The target is a nucleotidyltransferase domain-containing protein from Cyanophyceae: MTNSIPYLDYWRKRQQRQQEYHQKLAKAAREKVQEIAELLIAEYPIQKIILFGSLVKGNFHAESDLDLAVAGIPESLYFEALAKVNHISDRPVDLKPLESLDEHFLKKVIATGECIYASDDSDTITGDYHRHQQ

The starting binder is a 121-residue nanobody (VHH): DVQLVESGGGLVQAGGSLRLSCAASGFDIGDHNLYWGRQAPGKGREWVSGIYAKDGYTAYASSVKGRFTISRDNAKNTLYLQMNNLKPEDTALYYCARLGITPDGKLMIYWGQGTQVTVSS

Predicted starting complex, target first:
Amino acid sequence: MTNSIPYLDYWRKRQQRQQEYHQKLAKAAREKVQEIAELLIAEYPIQKIILFGSLVKGNFHAESDLDLAVAGIPESLYFEALAKVNHISDRPVDLKPLESLDEHFLKKVIATGECIYASDDSDTITGDYHRHQQ
Amino acid sequence: DVQLVESGGGLVQAGGSLRLSCAASGFDIGDHNLYWGRQAPGKGREWVSGIYAKDGYTAYASSVKGRFTISRDNAKNTLYLQMNNLKPEDTALYYCARLGITPDGKLMIYWGQGTQVTVSS
Repeated sequence: MTNSIPYLDYWRKRQQRQQEYHQKLAKAAREKVQEIAELLIAEYPIQKIILFGSLVKGNFHAESDLDLAVAGIPESLYFEALAKVNHISDRPVDLKPLESLDEHFLKKVIATGECIYASDDSDTITGDYHRHQQ
Repeated sequence: DVQLVESGGGLVQAGGSLRLSCAASGFDIGDHNLYWGRQAPGKGREWVSGIYAKDGYTAYASSVKGRFTISRDNAKNTLYLQMNNLKPEDTALYYCARLGITPDGKLMIYWGQGTQVTVSS
């Protein structure tokens, strides 16, 4: 009976509830990421949005930030964009300008991240990367 | 209390160099993304550079890449911006910044008071 082995059953149920909680957090976070992406696309000349970090890796938890690499935010509007996306978020949004990353980090973000938006001209950033590598 | 205090600005000839400092208190700079921004007269505040805590990475606006270097000294809790080959277009009030949380739980950007950089031709 489960009561005669309460430690093993308690531990298994606790792990299951924690996994379900983390799955709910990740789902809510992806919905928020969609909301942030829509705000950015509507207000700025966005070329590409790449989601990366713990949400993509599958280890998202209560203290995790939202990690976005974004091409197309003008430098003069970057702090406005940062403030707006953080205003609508329930957790810190890490907003990295794709155009400003060096080649090593850009490769990592492209290779490990999830592209959630690309405009028709977004290949310029990927193409510049390919041309530079050649 | 979170505080950011910039210093090191001044008047410099074109082609010259300056090193800006941002002394932080109330938090460890190694644990937070930090930014330099600048504001020229009649313009909004533009992003210049960032240093990212999680991955230790640095990034630069296209207009300053190759001329400016962001760095930090965690022991002194100080952020730096080394500015080389300065141009009149770099004339601005320079600010450091990080995200903060207000007492009522809202996310906002903390700014320092700024330090003036004036580049004469």

The site includes a target helix bearing Tyr78, Phe79, Leu82, Ala83 and Asn86, met by the binder's CDR1, CDR3 and framework tryptophans. Beside it, a target strand carrying Asp94 and Lys96 leads on to Ser100, Asp102 and Phe105, a stretch that faces CDR2. Residues are numbered sequentially along each chain, without an antibody numbering scheme.

All structures and binding effects here are computed with a model rather than measured. Each mutant carries replacements in the binder and is compared with the reference, the best design so far, from which it is made.

## Mutant 1: I109H

Q: Binder Ile109, in CDR3, rests against target Phe79, Leu82 and Ala83. Suppose I109H were present. Would the nanobody become a poorer binder?

A: Yes, a far poorer one is predicted, and the starting design remains the reference. No reliable binding arrangement emerges. A polar imidazole ring is probably a bad substitute for a branched hydrocarbon on this greasy helix face.

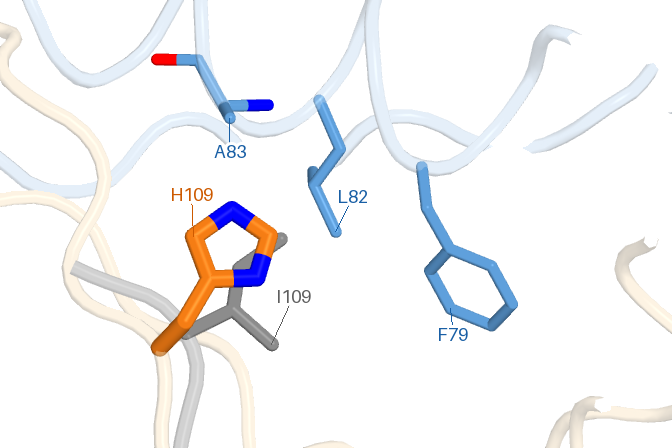
I109H is laid onto the earlier pose, with the old side chain gray, the new one orange, and target Phe79, Leu82 and Ala83 blue. These views use one predicted model apiece and draw its polar contacts as dashes; the text counts only contacts that most of the models share.

## Mutant 2: Y52M

Q: Binder Tyr52, in CDR2, lies against target Asp94 and Lys96. Does Y52M reduce how well the binder holds on?

A: Yes, the predicted hold is greatly reduced, and the replacement is dropped. The binder's placement becomes uncertain. Flexible methionine may lack the broad, flat surface that tyrosine offers the target's lysine.

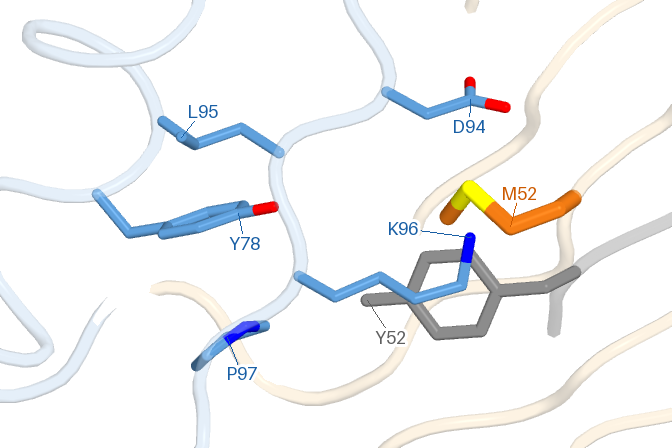
Y52M is shown with target Tyr78, Asp94, Lys96 and Pro97.

## Mutant 3: Y35A/Y57F

Q: Binder Tyr35, in CDR1, touches target Tyr78, Phe79 and Leu82. Binder Tyr57, in CDR2, hydrogen-bonds to target Asp102 and touches Phe105. Is binding lost with Y35A/Y57F?

A: Yes, computed binding declines sharply, so neither is kept. The model finds no convincing complex. Alanine removes a ring from the hydrophobic patch and phenylalanine removes a hydrogen-bonding hydroxyl, and either loss could be responsible.

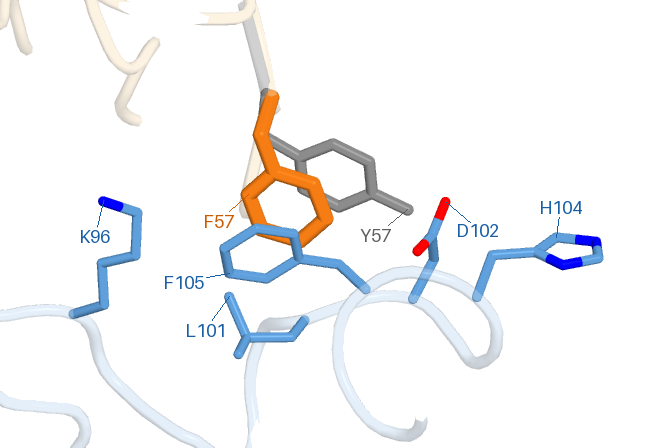
Y57F is laid onto the earlier pose near target Asp102, His104 and Phe105.

## Mutant 4: I109W

Q: Suppose I109W replaced the binder isoleucine that meets target Phe79, Leu82 and Ala83. Would this be a poorer binder?

A: Yes, much poorer in the prediction, and the reference stands. There is no dependable structure to inspect. Since histidine also fares badly, the position seems to need a compact aliphatic shape as well as hydrophobicity.

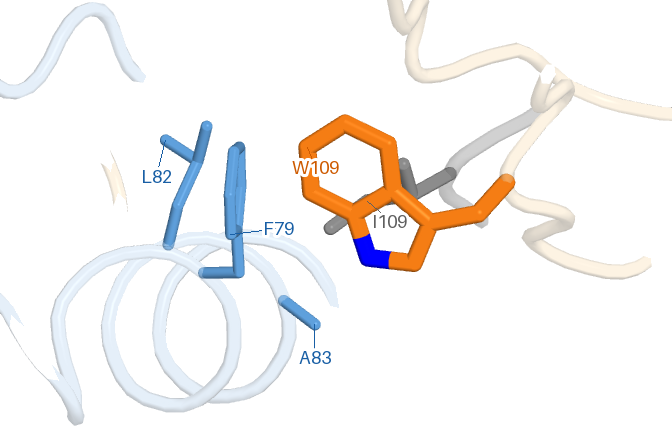
I109W appears beside target Phe79, Leu82 and Ala83.

## Mutant 5: N33D

Q: Binder Asn33, in CDR1, only grazes target Asp94. May I ask whether N33D weakens the hold?

A: No, the modelled hold becomes far firmer, and this mutant is the new reference. Binder Tyr60 gains a backbone-to-backbone hydrogen bond with target Ser100, and binder Ala59 reaches target Leu101, while binder Ser62 loses a hydrogen bond to target Glu75. Asp33 itself sits near the like charge of target Asp94, so its own contacts do not explain the gain. The binder may settle better as a whole.

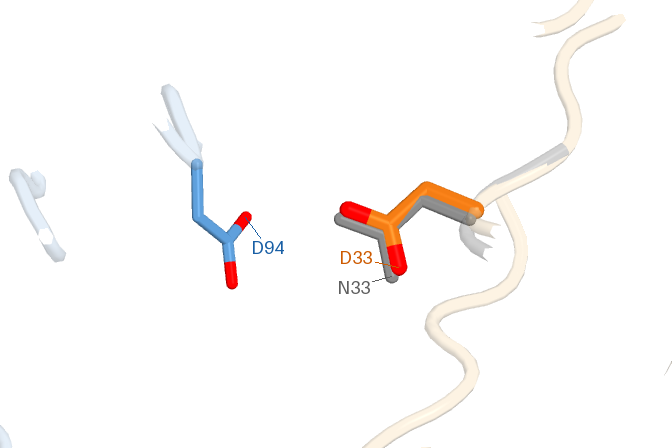
N33D is shown with target Asp94.

## Mutant 6: Y35R/Y57F

Q: Binder Tyr35 now contacts target Phe79 and Leu82, and binder Tyr57 contacts target His104 and Phe105. Is binding lost with Y35R/Y57F?

A: Yes, predicted binding falls steeply, and the pair is discarded. The binder cannot be placed with confidence. Arginine's charge would plausibly be costly against hydrophobic residues, but its effect cannot be separated from that of Y57F.

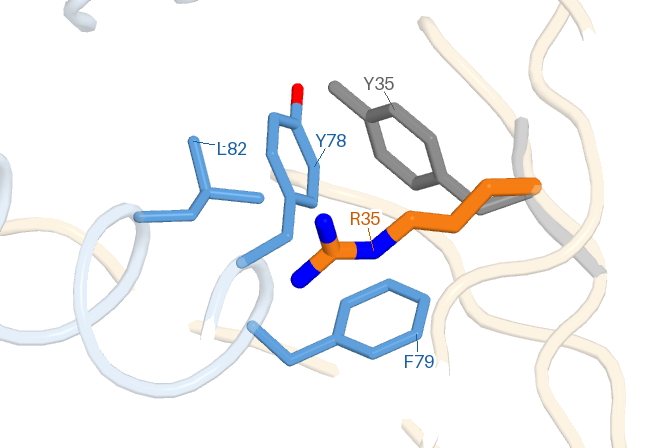
Y35R is laid onto the earlier pose beside target Tyr78, Phe79 and Leu82.

## Mutant 7: Y52L

Q: In the reference, binder Tyr52 leans on target Lys96. Suppose Y52L were present. Would binding be poorer?

A: Yes, it is expected to be far poorer, so tyrosine stays. The model settles on no trustworthy arrangement. Leucine and methionine are both hydrophobic and both fall short, which suggests that the ring, its hydroxyl or both matter.

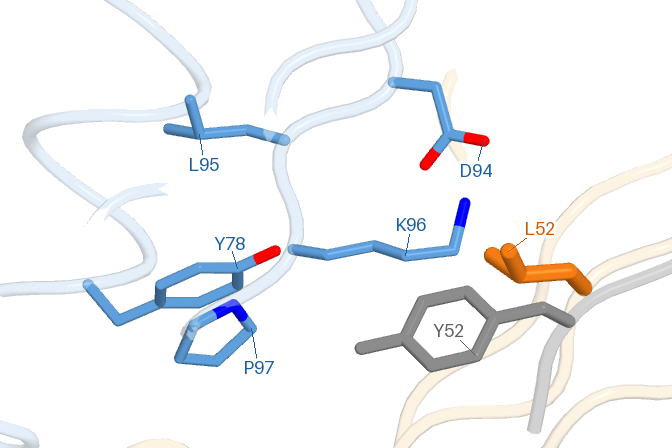
Y52L appears with target Tyr78, Asp94, Lys96 and Pro97.

## Mutant 8: Y57H/L107I

Q: Binder Tyr57 touches target His104 and Phe105, while binder Leu107, in CDR3, touches target Asn86 and Pro92. Does Y57H/L107I loosen the hold?

A: No, the predicted hold becomes firmer, and both replacements enter the reference. His57 hydrogen-bonds to target Asp102 and still meets Phe105. Ile107 keeps leucine's partners and adds target Arg91, although binder Ala59 loses touch with target Leu101. The new hydrogen bond, the added packing or both could account for the improvement.

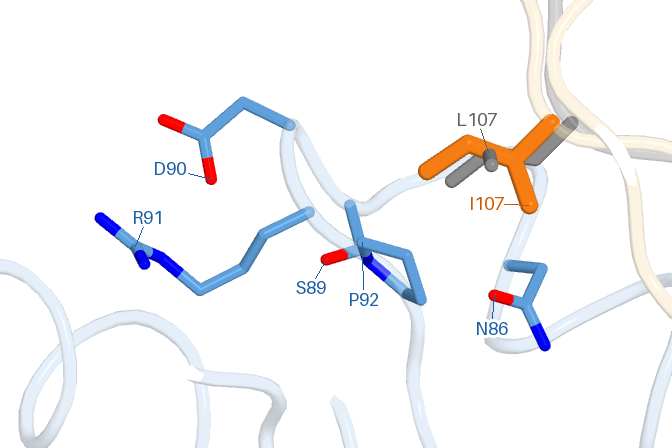
L107I is shown with target Asn86, Arg91 and Pro92.

## Mutant 9: Y35V/L99E

Q: Binder Tyr35 sits against target Phe79 and Leu82, and binder Leu99, in CDR3, against target Leu82 and Asn86. Is binding lost with Y35V/L99E?

A: Yes, modelled binding declines greatly, and neither is carried forward. No credible complex results. Shrinking one side chain and charging the other probably strips hydrophobic cover from target Leu82, though their separate shares are unknown.

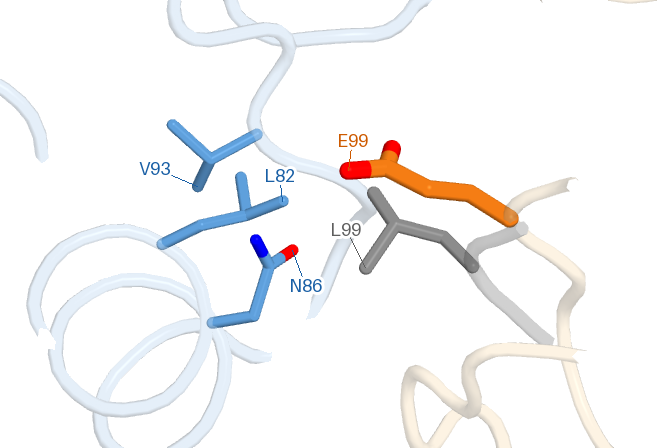
L99E appears beside target Leu82, Asn86 and Val93.

## Mutant 10: Y35I

Q: Suppose Y35I alone changed the binder residue facing target Phe79 and Leu82. Would the nanobody bind more poorly?

A: Yes, far more poorly by prediction, leaving the reference unchanged. Its position on the target is unresolved. With Tyr35 changed in isolation, hydrophobicity appears insufficient here, perhaps because isoleucine lacks the reach and flat face of the ring.

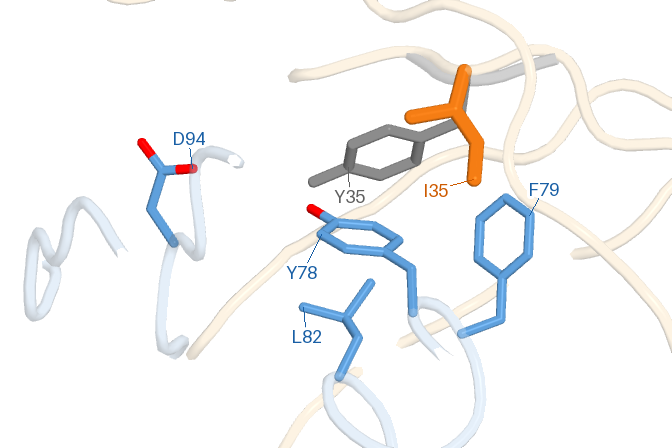
Y35I is laid onto the earlier pose with target Tyr78, Phe79, Leu82 and Asp94.

## Mutant 11: K54E

Q: Binder Lys54, in CDR2, forms a salt bridge with target Asp67. If you don't mind my asking, does K54E reduce the hold?

A: No, the computed hold is firmer, and K54E joins the reference. Glu54 has no lasting target contact, but salt bridges appear from binder Asp33 to target Lys96 and from binder Asp55 to target Lys108. Target Phe105 now meets binder Tyr52 in place of Asp55. A more acidic loop may sit better near these lysines, outweighing the lost bridge.

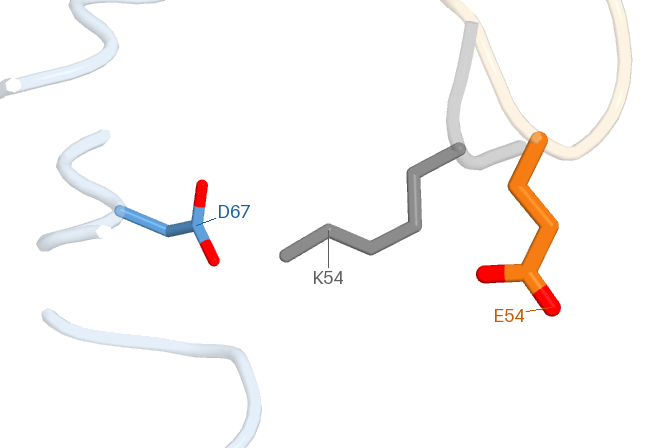
K54E is shown with target Asp67.

## Mutant 12: I107L

Q: Binder Ile107 contacts target Asn86, Arg91 and Pro92. Is binding lost with I107L, which restores the starting residue?

A: Yes, predicted binding declines, so isoleucine is retained. Leucine keeps target Asn86 and Pro92 but misses Arg91. Branching nearer the backbone seems to fit this loop better, which suggests that L107I contributes to the gain in mutant 8.

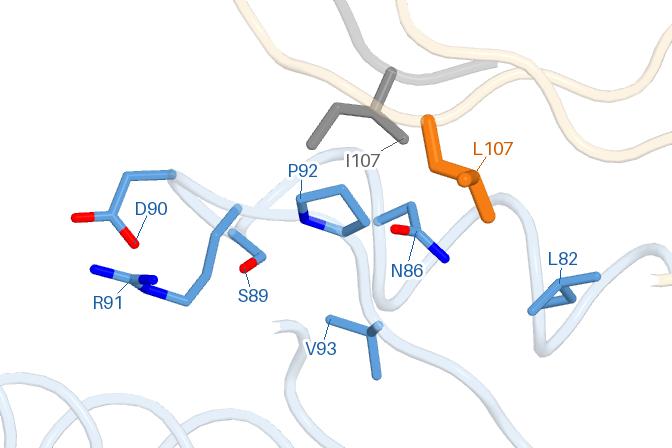
I107L appears with target Leu82, Asn86, Arg91 and Pro92.

## Mutant 13: D33T/T58V

Q: Binder Asp33 pairs with target Lys96 close to Asp94, and binder Thr58, in CDR2, makes backbone hydrogen bonds with target Asp102. Suppose D33T/T58V were present. Would this be a poorer binder?

A: No, it is predicted to be about as good, and the reference is kept. Thr33 only brushes target Asp94, and Val58 skims target Ser100, Leu101 and Asp102. Binder Tyr35 gains contact with target Tyr78 and a hydrogen bond to Asp94. Binder Tyr52 trades target Phe105 for Asp94, and binder His57 leaves target His104. The new contacts and the relief of charge repulsion may offset the lost bonds.

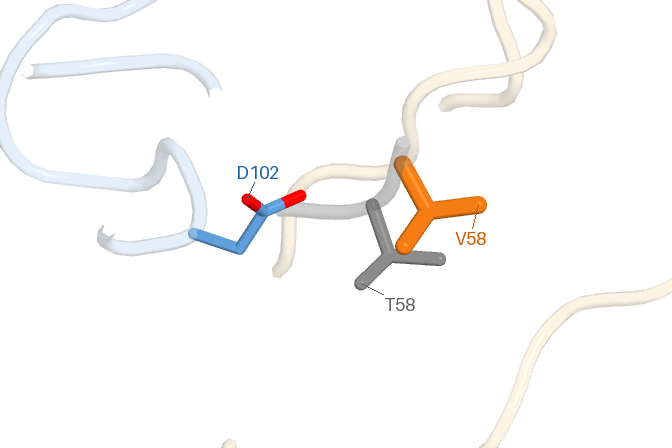
T58V is shown with target Asp102.

## Mutant 14: I109Y

Q: Binder Ile109 still nestles against target Phe79, Leu82 and Ala83. Does I109Y weaken the binder's hold?

A: Yes, the expected hold is much reduced, and the replacement is set aside. Tyr109 touches target Phe79 and Leu82 and hydrogen-bonds to the Phe79 backbone. However, it misses target Ala83, and binder Ile107 loses target Arg91 and Pro92. As with histidine and tryptophan, a ring probably fits badly, here disturbing the neighbouring part of CDR3.

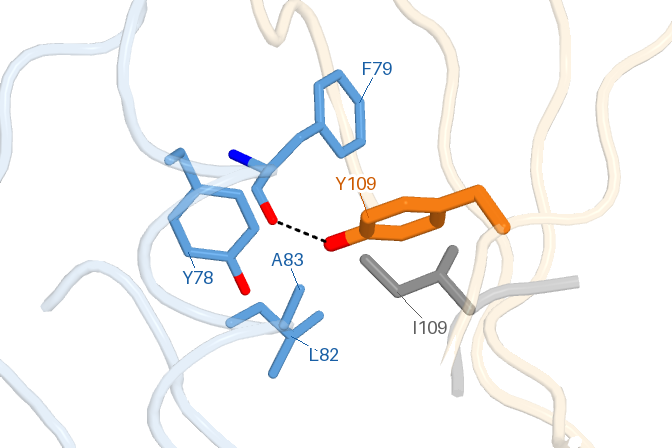
I109Y appears beside target Tyr78, Phe79, Leu82 and Ala83.

## Mutant 15: I107E

Q: Binder Ile107 lies along target Asn86, Arg91 and Pro92. Is binding lost with I107E?

A: Yes, computed binding declines, and the reference holds. Glu107 finds no stable partner, not even target Arg91. Binder Met108 picks up target Ala83, Asn86 and His87, while binder Ile109 loses target Ala83. Glutamate likely prefers water, letting CDR3 rearrange less favorably.

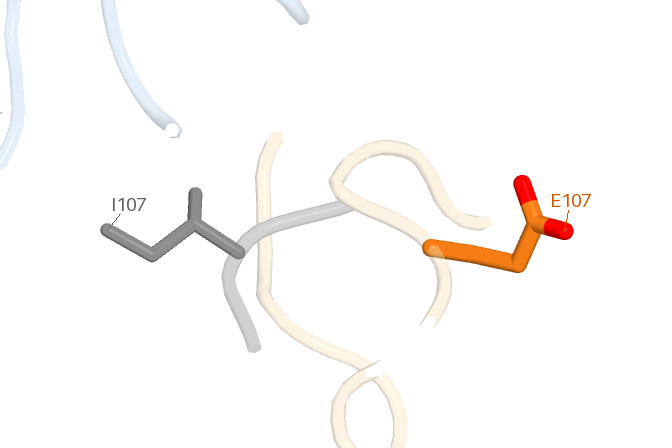
I107E is shown with the old binder laid onto the new pose and no target residue near enough to draw.

## Mutant 16: Y35I/I109W

Q: Binder Tyr35 and Ile109 share target Phe79 and Leu82, and Ile109 also meets target Ala83. Suppose Y35I/I109W were present. Would binding suffer?

A: Yes, severely in the model, so both are dropped. No well-defined complex is found. Each replacement is damaging alone, and moving the aromatic bulk from one position to the other apparently rescues neither.

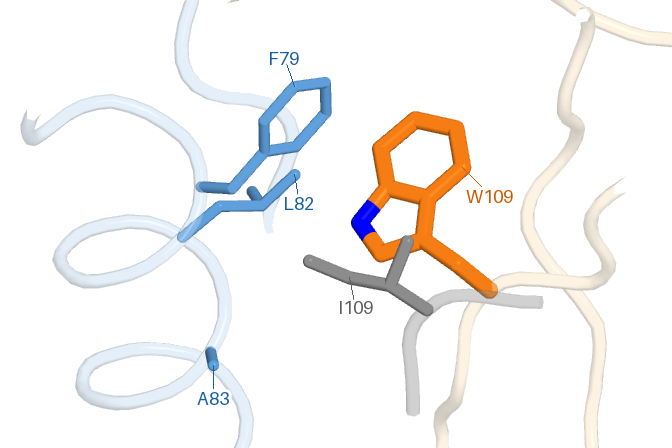
I109W is shown with target Phe79, Leu82 and Ala83.

## Mutant 17: I107F

Q: Binder Ile107 spans target Asn86 on the helix and Arg91 and Pro92 in the loop. Does I107F reduce the hold?

A: Yes, the predicted hold is reduced, and isoleucine stays. Phe107 leaves the loop for target Leu82, Ala83 and Asn86. Binder Tyr35 and Ile109 lose target Leu82, and binder Leu99 loses target Asn86. The ring seems to displace its neighbours, a cost that a new hydrogen bond from binder Lys65 to the backbone of target Glu99 does not repay.

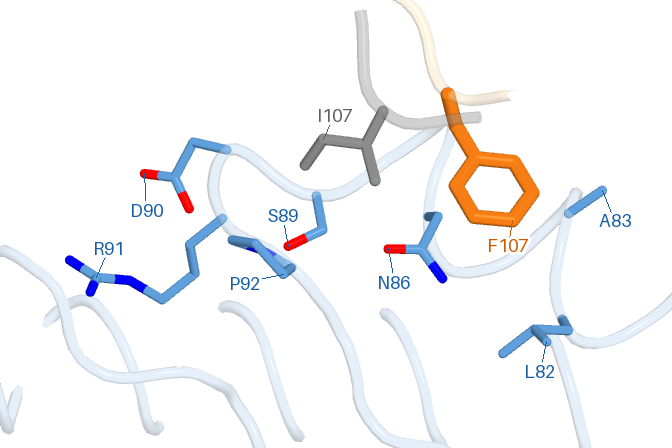
I107F appears with target Leu82, Ala83, Asn86, Arg91 and Pro92.

## What the target wants

The best design is mutant 11, which carries N33D/K54E/Y57H/L107I and is predicted to bind far better than the start, with a confidently modelled interface: DVQLVESGGGLVQAGGSLRLSCAASGFDIGDHDLYWGRQAPGKGREWVSGIYAEDGHTAYASSVKGRFTISRDNAKNTLYLQMNNLKPEDTALYYCARLGITPDGKIMIYWGQGTQVTVSS

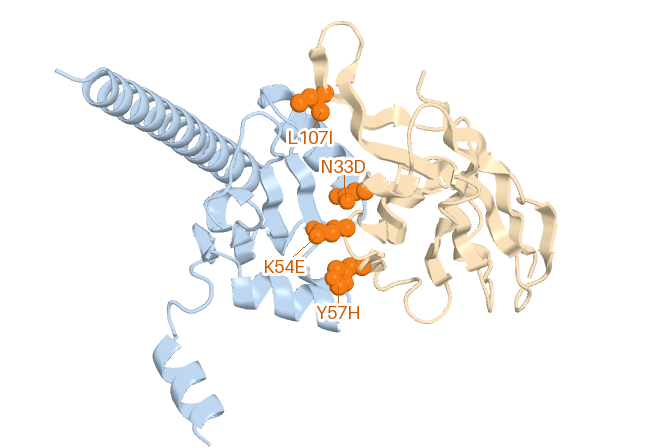
The whole final complex shows the target in pale blue and the binder in pale orange, with side chains that differ from the start as orange spheres.

The predictions favor closely fitted hydrophobic cover over target Phe79, Leu82 and Ala83, supplied by binder Tyr35, Trp47, Leu99, Ile109 and Trp111. Shape matters: binder position 35 does best with tyrosine, and 109 with isoleucine in preference to a ring. Binder position 107 also favors isoleucine, which reaches target Arg91 and Pro92, over leucine, phenylalanine or glutamate. The case for Leu99 and the tryptophans rests mainly on contacts, since none is changed alone.

Across the rest of the site, the predictions favor binder Tyr52 against target Lys96 and Phe105. They accommodate binder His57 against target His104 and Phe105, though its own benefit is unproven. Binder Trp47, Thr58, Tyr60 and Ser62 add backbone hydrogen bonds along target Glu75, Ser100 and Asp102. Acidic residues are favored at binder positions 33 and 54, with binder Asp33 and Asp55 pairing with target Lys96 and Lys108, although Thr33 with Val58 does about as well.

The predictions argue against aliphatic substitutes for binder Tyr35 or Tyr52, rings at 107 or 109, and charge within the hydrophobic patch.